# Editing a minibinder against a Corynebacterium MmcQ-like protein

The target is an MmcQ-like protein from Corynebacterium.

Target sequence: MSTPLFDTARARCHDLPGAEKTFPFDGHNADIEVWKVRGKMFAMLTRGVVTLKADPHEAEMLRATHDWIQPGWHMNKRHWISVGDGVFAEGAQYLHDLVTDSYLLVAAGLPRRRRPVDPATFGRDEGG

Starting binder: GMTVREKKLEFMEKLLEIDEDQIERKAFEGLQLAIAMERAGDNDKAVAKVVTKLMNAVSDGEPVDLEEIKEMARRYIENWEKQ

Predicted complex (target, then binder):
């Protein structure tokens, strides 16, 4: 599955420390692509959308603000959003940051010793 | 290949033997089935409910009641010929 949306999300997922692509069916299911950190899903690429974890208040605001953000399909609607290609109206960086945010939320739920990064400080090394 | 109707039955039959180490695999098998259902315009709410319960265990770490899943599958199978 190769679309600009998936290519952009996939490139960010690949760059995140400890992120691993997995395949639910012996590594050969092209319809569902899952990215995990320490065994916990933080991104799912399927059905033309990128499904990501979000803070419940942020998820509610994102869905209210953007019609290309919907509740995660067959997922906990308070914690998961599905992002469509309309995100490019905000720019590729917006999607990049949403992927990063999902990764950090999931990493923060890991035991401290298993976290690949410090979720409180990751992404601040450039002063940006 | 199998029809979407037949795939739904096969999915439910396999759930009769689900155990803890199969939850993630069955959740994604169910999601793949849900994709096929969507493409065919099949809105089977019983299958959707089972898939969502399994996916919540994977996505949020929520406990899943395996006996409840098996009972939902048994009821689906019992009613299959009426559909």
């Amino acid at each position: 599955m190769s679309t600009p949306l998936f290519d952009t999300a996939r490139a960010r997922c690949h760059d995140l420390p400890g992120a691993e692509k997995t395949f639910p069916f012996d590594g050969h299911n092209a319809d569902i692509e899952v990215w995990k950190v320490r065994g916990k899903m933080f991104a799912m690429l399927t059905r033309g959308v990128v499904t990501l974890k979000a803070d419940p208040h942020e998820a509610e605001m994102l869905r209210a603000t953007h019609d290309w953000i919907q509740p995660g399909w067959h997922m906990n609607k308070r914690h998961w959003i599905s992002v469509g290609d309309g995100v490019f109206a905000e720019g590729a960086q917006y999607l990049h940051d949403l992927v990063t945010d999902s990764y950090l939320l999931v990493a923060a739920g890991l035991p401290r010793r298993r976290r690949p990064v410090d979720p409180a400080t990751f992404g601040r090394d450039e002063g940006g | 290949g199998m029809t979407v109707r037949e795939k739904k039955l096969e999915f439910m039959e396999k759930l009769l033997e689900i155990d803890e180490d199969q939850i993630e695999r069955k959740a994604f098998e169910g999601l793949q089935l849900a994709i096929a259902m969507e493409r065919a315009g099949d809105n089977d709410k019983a299958v959707a409910k089972v898939v969502t319960k399994l996916m919540n265990a994977v996505s949020d770490g929520e406990p899943v009641d395996l006996e409840e899943i098996k009972e939902m599958a048994r009821r689906y199978i019992e009613n299959w010929e009426k559909q």

All structures and binding outcomes here are computed predictions, not measurements.

## M55→V

Basically, M55→V pushes predicted binding downward, so the starting design remains the incumbent. On binder helix 3, methionine only grazes the target's M41, H74 and M75, while valine settles against M75. Those contacts do not explain the loss, though a β-branched residue may suit the helix less well.

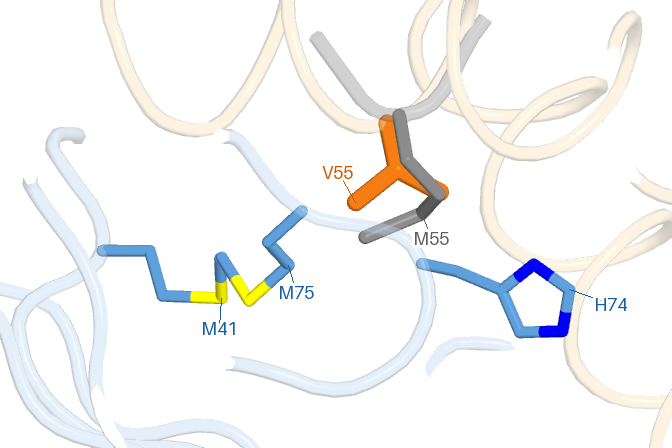
M55→V beside target M41, H74 and M75, with the old side chain gray, the new one orange and target residues blue. Only one of the repeated predictions is pictured each time, with dashes for its possible hydrogen bonds; the description keeps to bonds found in a majority of the models.

## E38→Y and D60→T

E38→Y with D60→T: a much worse binder in the prediction. Tyrosine still lies against target R47 but gives up glutamate's salt bridge to it and the contact with target W73. Threonine loses aspartate's hydrogen bonds to target N76 and W80. Binder F28 picks up target F25, but the polar losses probably outweigh that, and either edit could be responsible.

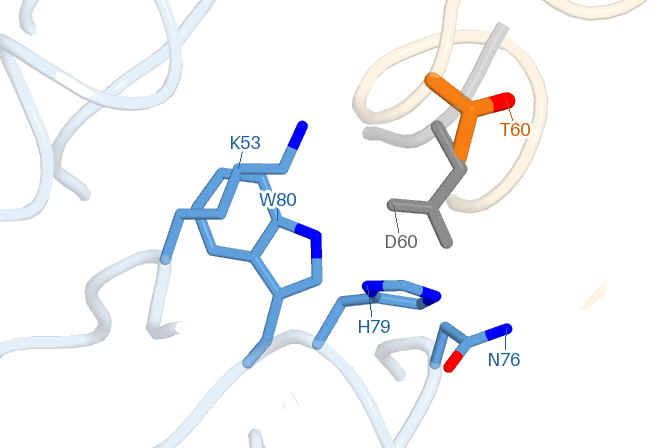
D60→T with target K53, N76, H79 and W80.

## A34→L

The predicted effect of A34→L on binding is neutral, and the incumbent stays. Both side chains, on binder helix 2, meet target W73 and H74. Leucine finds no new partner and binder L31 loses H74, so the extra bulk may simply redistribute the packing.

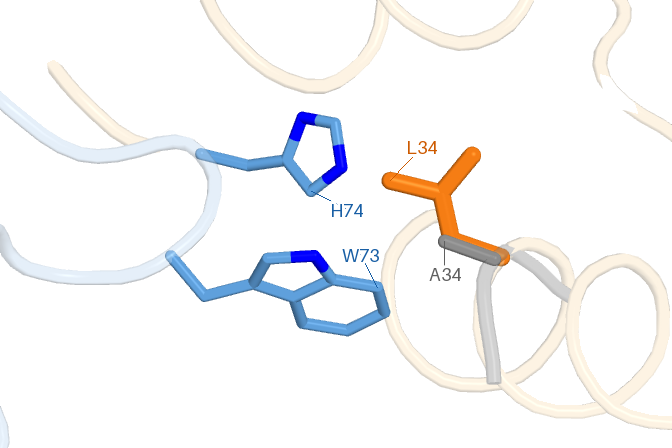
A34→L with target W73 and H74.

## Q32→G and S59→V

Predicted binding strength for the Q32→G, S59→V variant is higher than for the incumbent, and both edits are carried forward. Binder position 32, on helix 2, only skims the target with either residue. On helix 3, valine keeps serine's contacts with target M75 and W80 and adds M41, while binder N56 gains M75. A nonpolar group should suit this methionine and tryptophan surface, although the design does not separate the two edits.

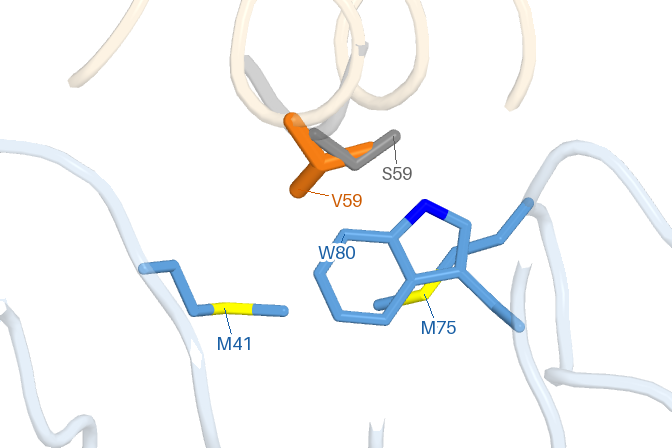
S59→V with target M41, M75 and W80.

## D60→E

In terms of predicted binding, D60→E is an improvement over the incumbent and replaces it. In the incumbent, the binder's aspartate hydrogen-bonds only to target W80. Glutamate keeps that bond, adds one to target H79 and rests against N76 and H79. The extra methylene probably lets the same carboxylate reach further into this polar patch.

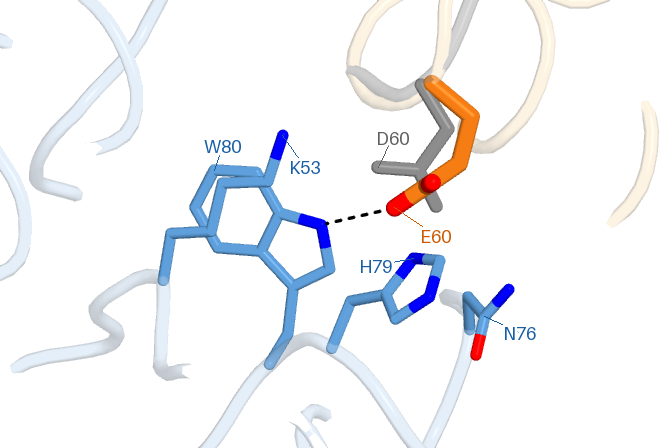
D60→E with target K53, N76, H79 and W80.

## V59→P

Once V59→P is introduced, the design is predicted to bind far more weakly. Proline still meets target M41 and W80, and M75 too, but the binder shifts on the target. Binder E38 loses target W73, binder R39 its hydrogen bond to the target N29 backbone, and binder N56 target M75. Proline lacks an amide hydrogen and likely distorts helix 3, with effects across the interface.

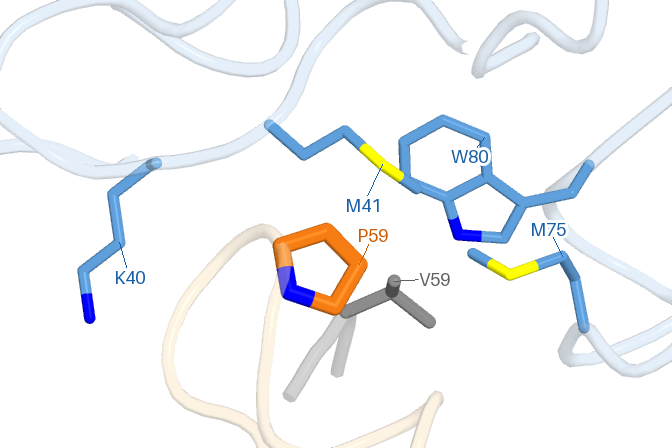
V59→P with target K40, M41, M75 and W80.

## M55→V and N56→F

Basically, M55→V with N56→F lowers predicted binding. Valine again meets target M75. Phenylalanine spreads over target H74, M75 and N76 but cannot make asparagine's hydrogen bond to the N76 backbone. On binder helix 2, F28 gains target M41, but F28 and L31 lose target I32, and A34 loses H74. M55→V already fared worse alone, so the blame cannot be pinned on phenylalanine.

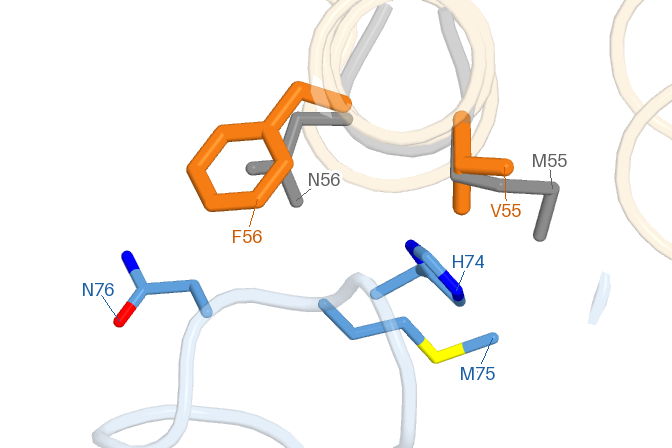
N56→F and M55→V with target H74, M75 and N76.

## K7→M and Y76→W

K7→M with Y76→W: essentially no change in predicted binding, so neither is kept. Methionine on binder helix 1 reaches target H28, where lysine had no lasting partner. Binder position 76, on helix 4, makes no persistent target contact with either ring.

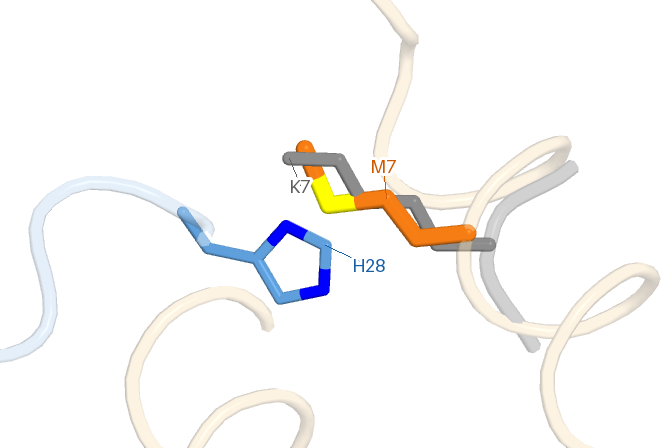
K7→M with target H28.

## K7→M

The effect of K7→M alone on modelled binding is neutral. The binder's methionine again meets target H28, so Y76→W does not appear to have hidden a benefit. This contact is probably too peripheral to matter.

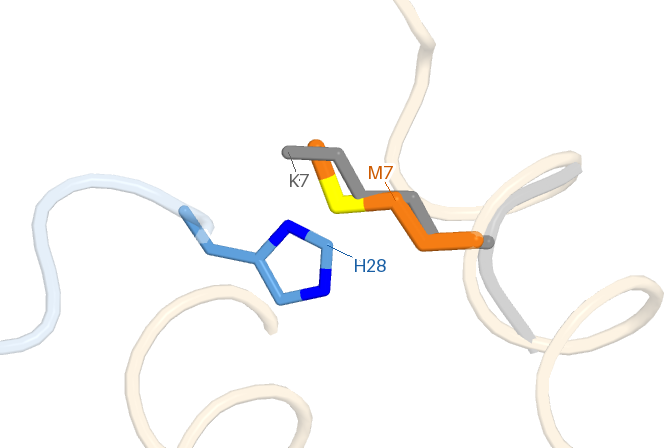
K7→M with target H28.

## E62→K

Computed binding strength for the E62→K variant is lower than for the incumbent. Glutamate, in a binder loop, merely brushes target N76, and lysine has no stable partner. So small a contact hardly explains the loss. The charge reversal may act at longer range or within the binder.

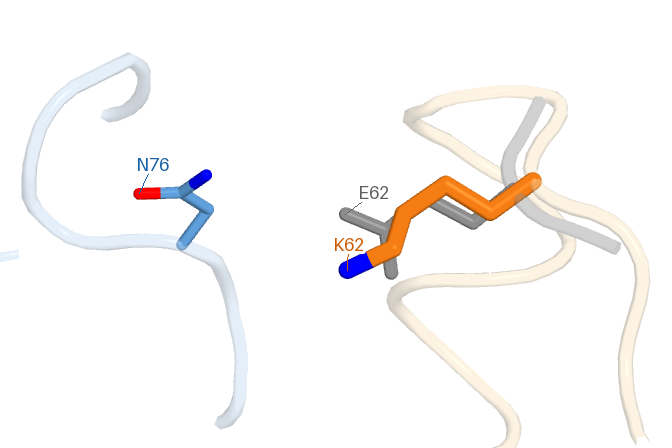
E62→K with target N76.

## E24→R

In terms of predicted binding, E24→R is a large step backward from the incumbent. Glutamate on binder helix 2 forms a salt bridge with K36 on a target strand. Arginine puts a positive charge beside that lysine, presumably turning attraction into repulsion.

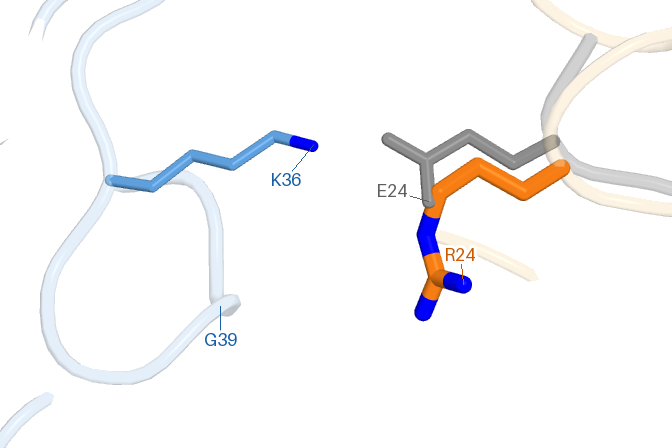
E24→R with target K36 and G39.

## R39→L and M55→S

Once R39→L and M55→S are introduced, the modelled binding becomes much weaker. Leucine loses arginine's hydrogen bond to the target N29 backbone, and serine only grazes target H74, no longer reaching M75. Binder L31 also loses target I32, and binder E38 loses W73. Removing methionine's nonpolar bulk may loosen the surrounding interface, but either edit could contribute.

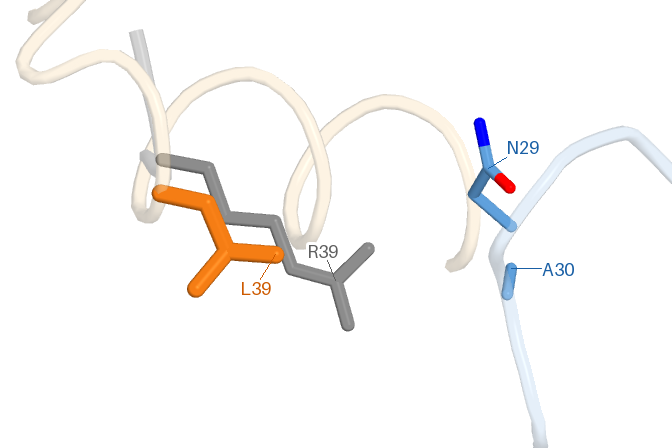
R39→L with target N29 and A30.

## E38→D and R39→F

Basically, E38→D with R39→F pushes expected binding downward. Aspartate preserves the salt bridge to target R47 and the contact with W73, while phenylalanine drops the bond to the target N29 backbone and finds no replacement. That is the visible loss, but a shorter acid might also make a poorer bridge.

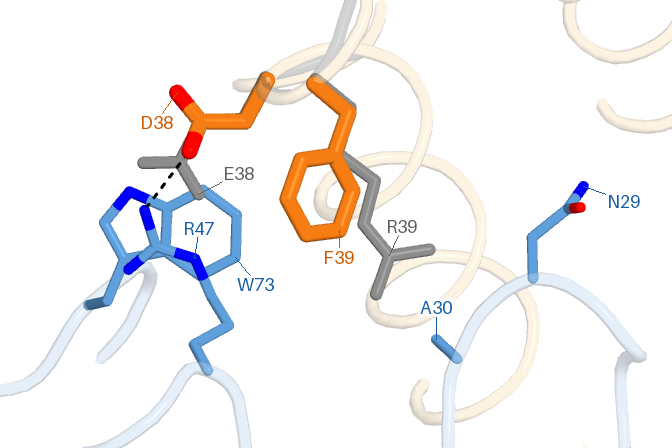
E38→D and R39→F with target N29, A30, R47 and W73.

## V59→A

V59→A: a worse binder, as modelled. Alanine retains target W80 but falls short of M41, and binder N56 loses target M75. This suggests that valine's bulk matters, and supports S59→V as a contributor to the earlier gain.

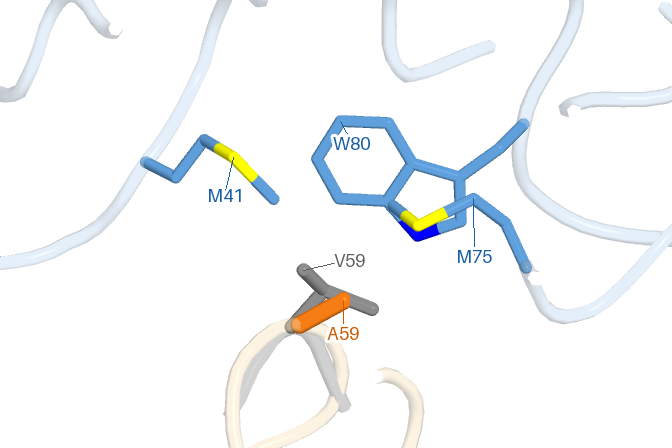
V59→A with target M41, M75 and W80.

## M55→E

The predicted effect of M55→E on binding is strongly negative. The complex cannot be placed reliably, so there are no new contacts to interpret. Methionine only skims target H74 and M75, yet every design that replaces it fares worse. It may support the binder's helices or occupy a sheltered space that tolerates charge poorly.

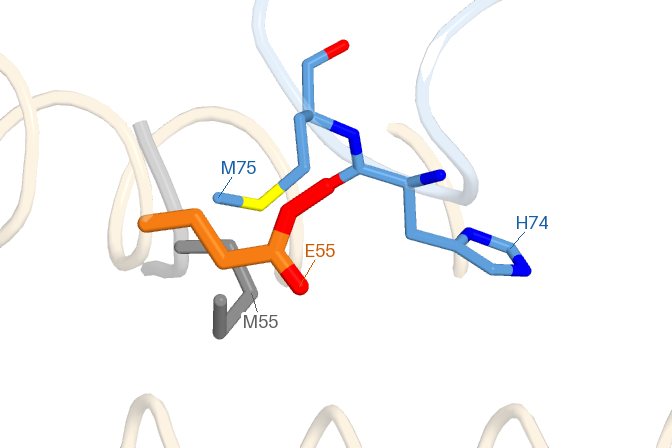
M55→E with target H74 and M75.

## R39→Q

Predicted binding strength for the R39→Q variant is about level with the incumbent, which stays. Glutamine loses the backbone hydrogen bond and only brushes target N29, while binder F28 gains target M41. The bond therefore looks dispensable, and its loss alone is unlikely to explain the R39→L and R39→F designs.

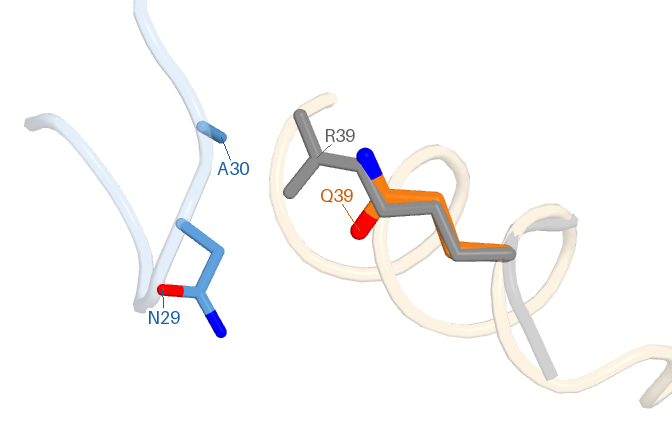
R39→Q with target N29 and A30.

## The resulting design

The best design carries Q32→G, S59→V and D60→E. It is predicted to bind far better than the start, with a confidently modelled interface.

Final binder: GMTVREKKLEFMEKLLEIDEDQIERKAFEGLGLAIAMERAGDNDKAVAKVVTKLMNAVVEGEPVDLEEIKEMARRYIENWEKQ

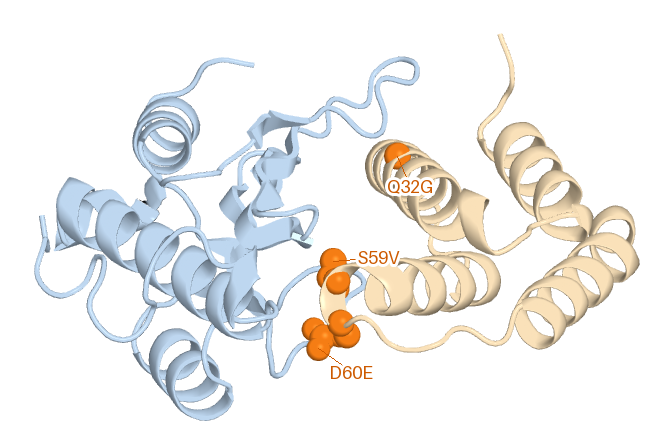
The final complex, with the target pale blue, the binder pale orange and side chains that differ from the start as orange spheres.

## What this target wants

The predictions favor a nonpolar face on binder helices 2 and 3, flanked by acids. Binder F28, L31, A34 and I35 cover a target surface centered on I32, W73 and H74. Binder V51 and T52 also meet H74, and binder N56 hydrogen-bonds to the target N76 backbone. Of these, only A34 was varied alone, and leucine adds nothing.

Binder position 59 does best with valine against target M41 and W80, and position 55 with methionine, despite its sparse contacts. The favored acids are binder E24 facing target K36, binder E60 reaching H79 and W80, and probably binder E38 facing R47, though that position was only edited in pairs. Binder position 39 accepts arginine or glutamine, and the edits at 7 and 76 offer no gain.

The predictions argue against positive charge at binder positions 24 and 62, proline or alanine at 59, and smaller or charged replacements for M55.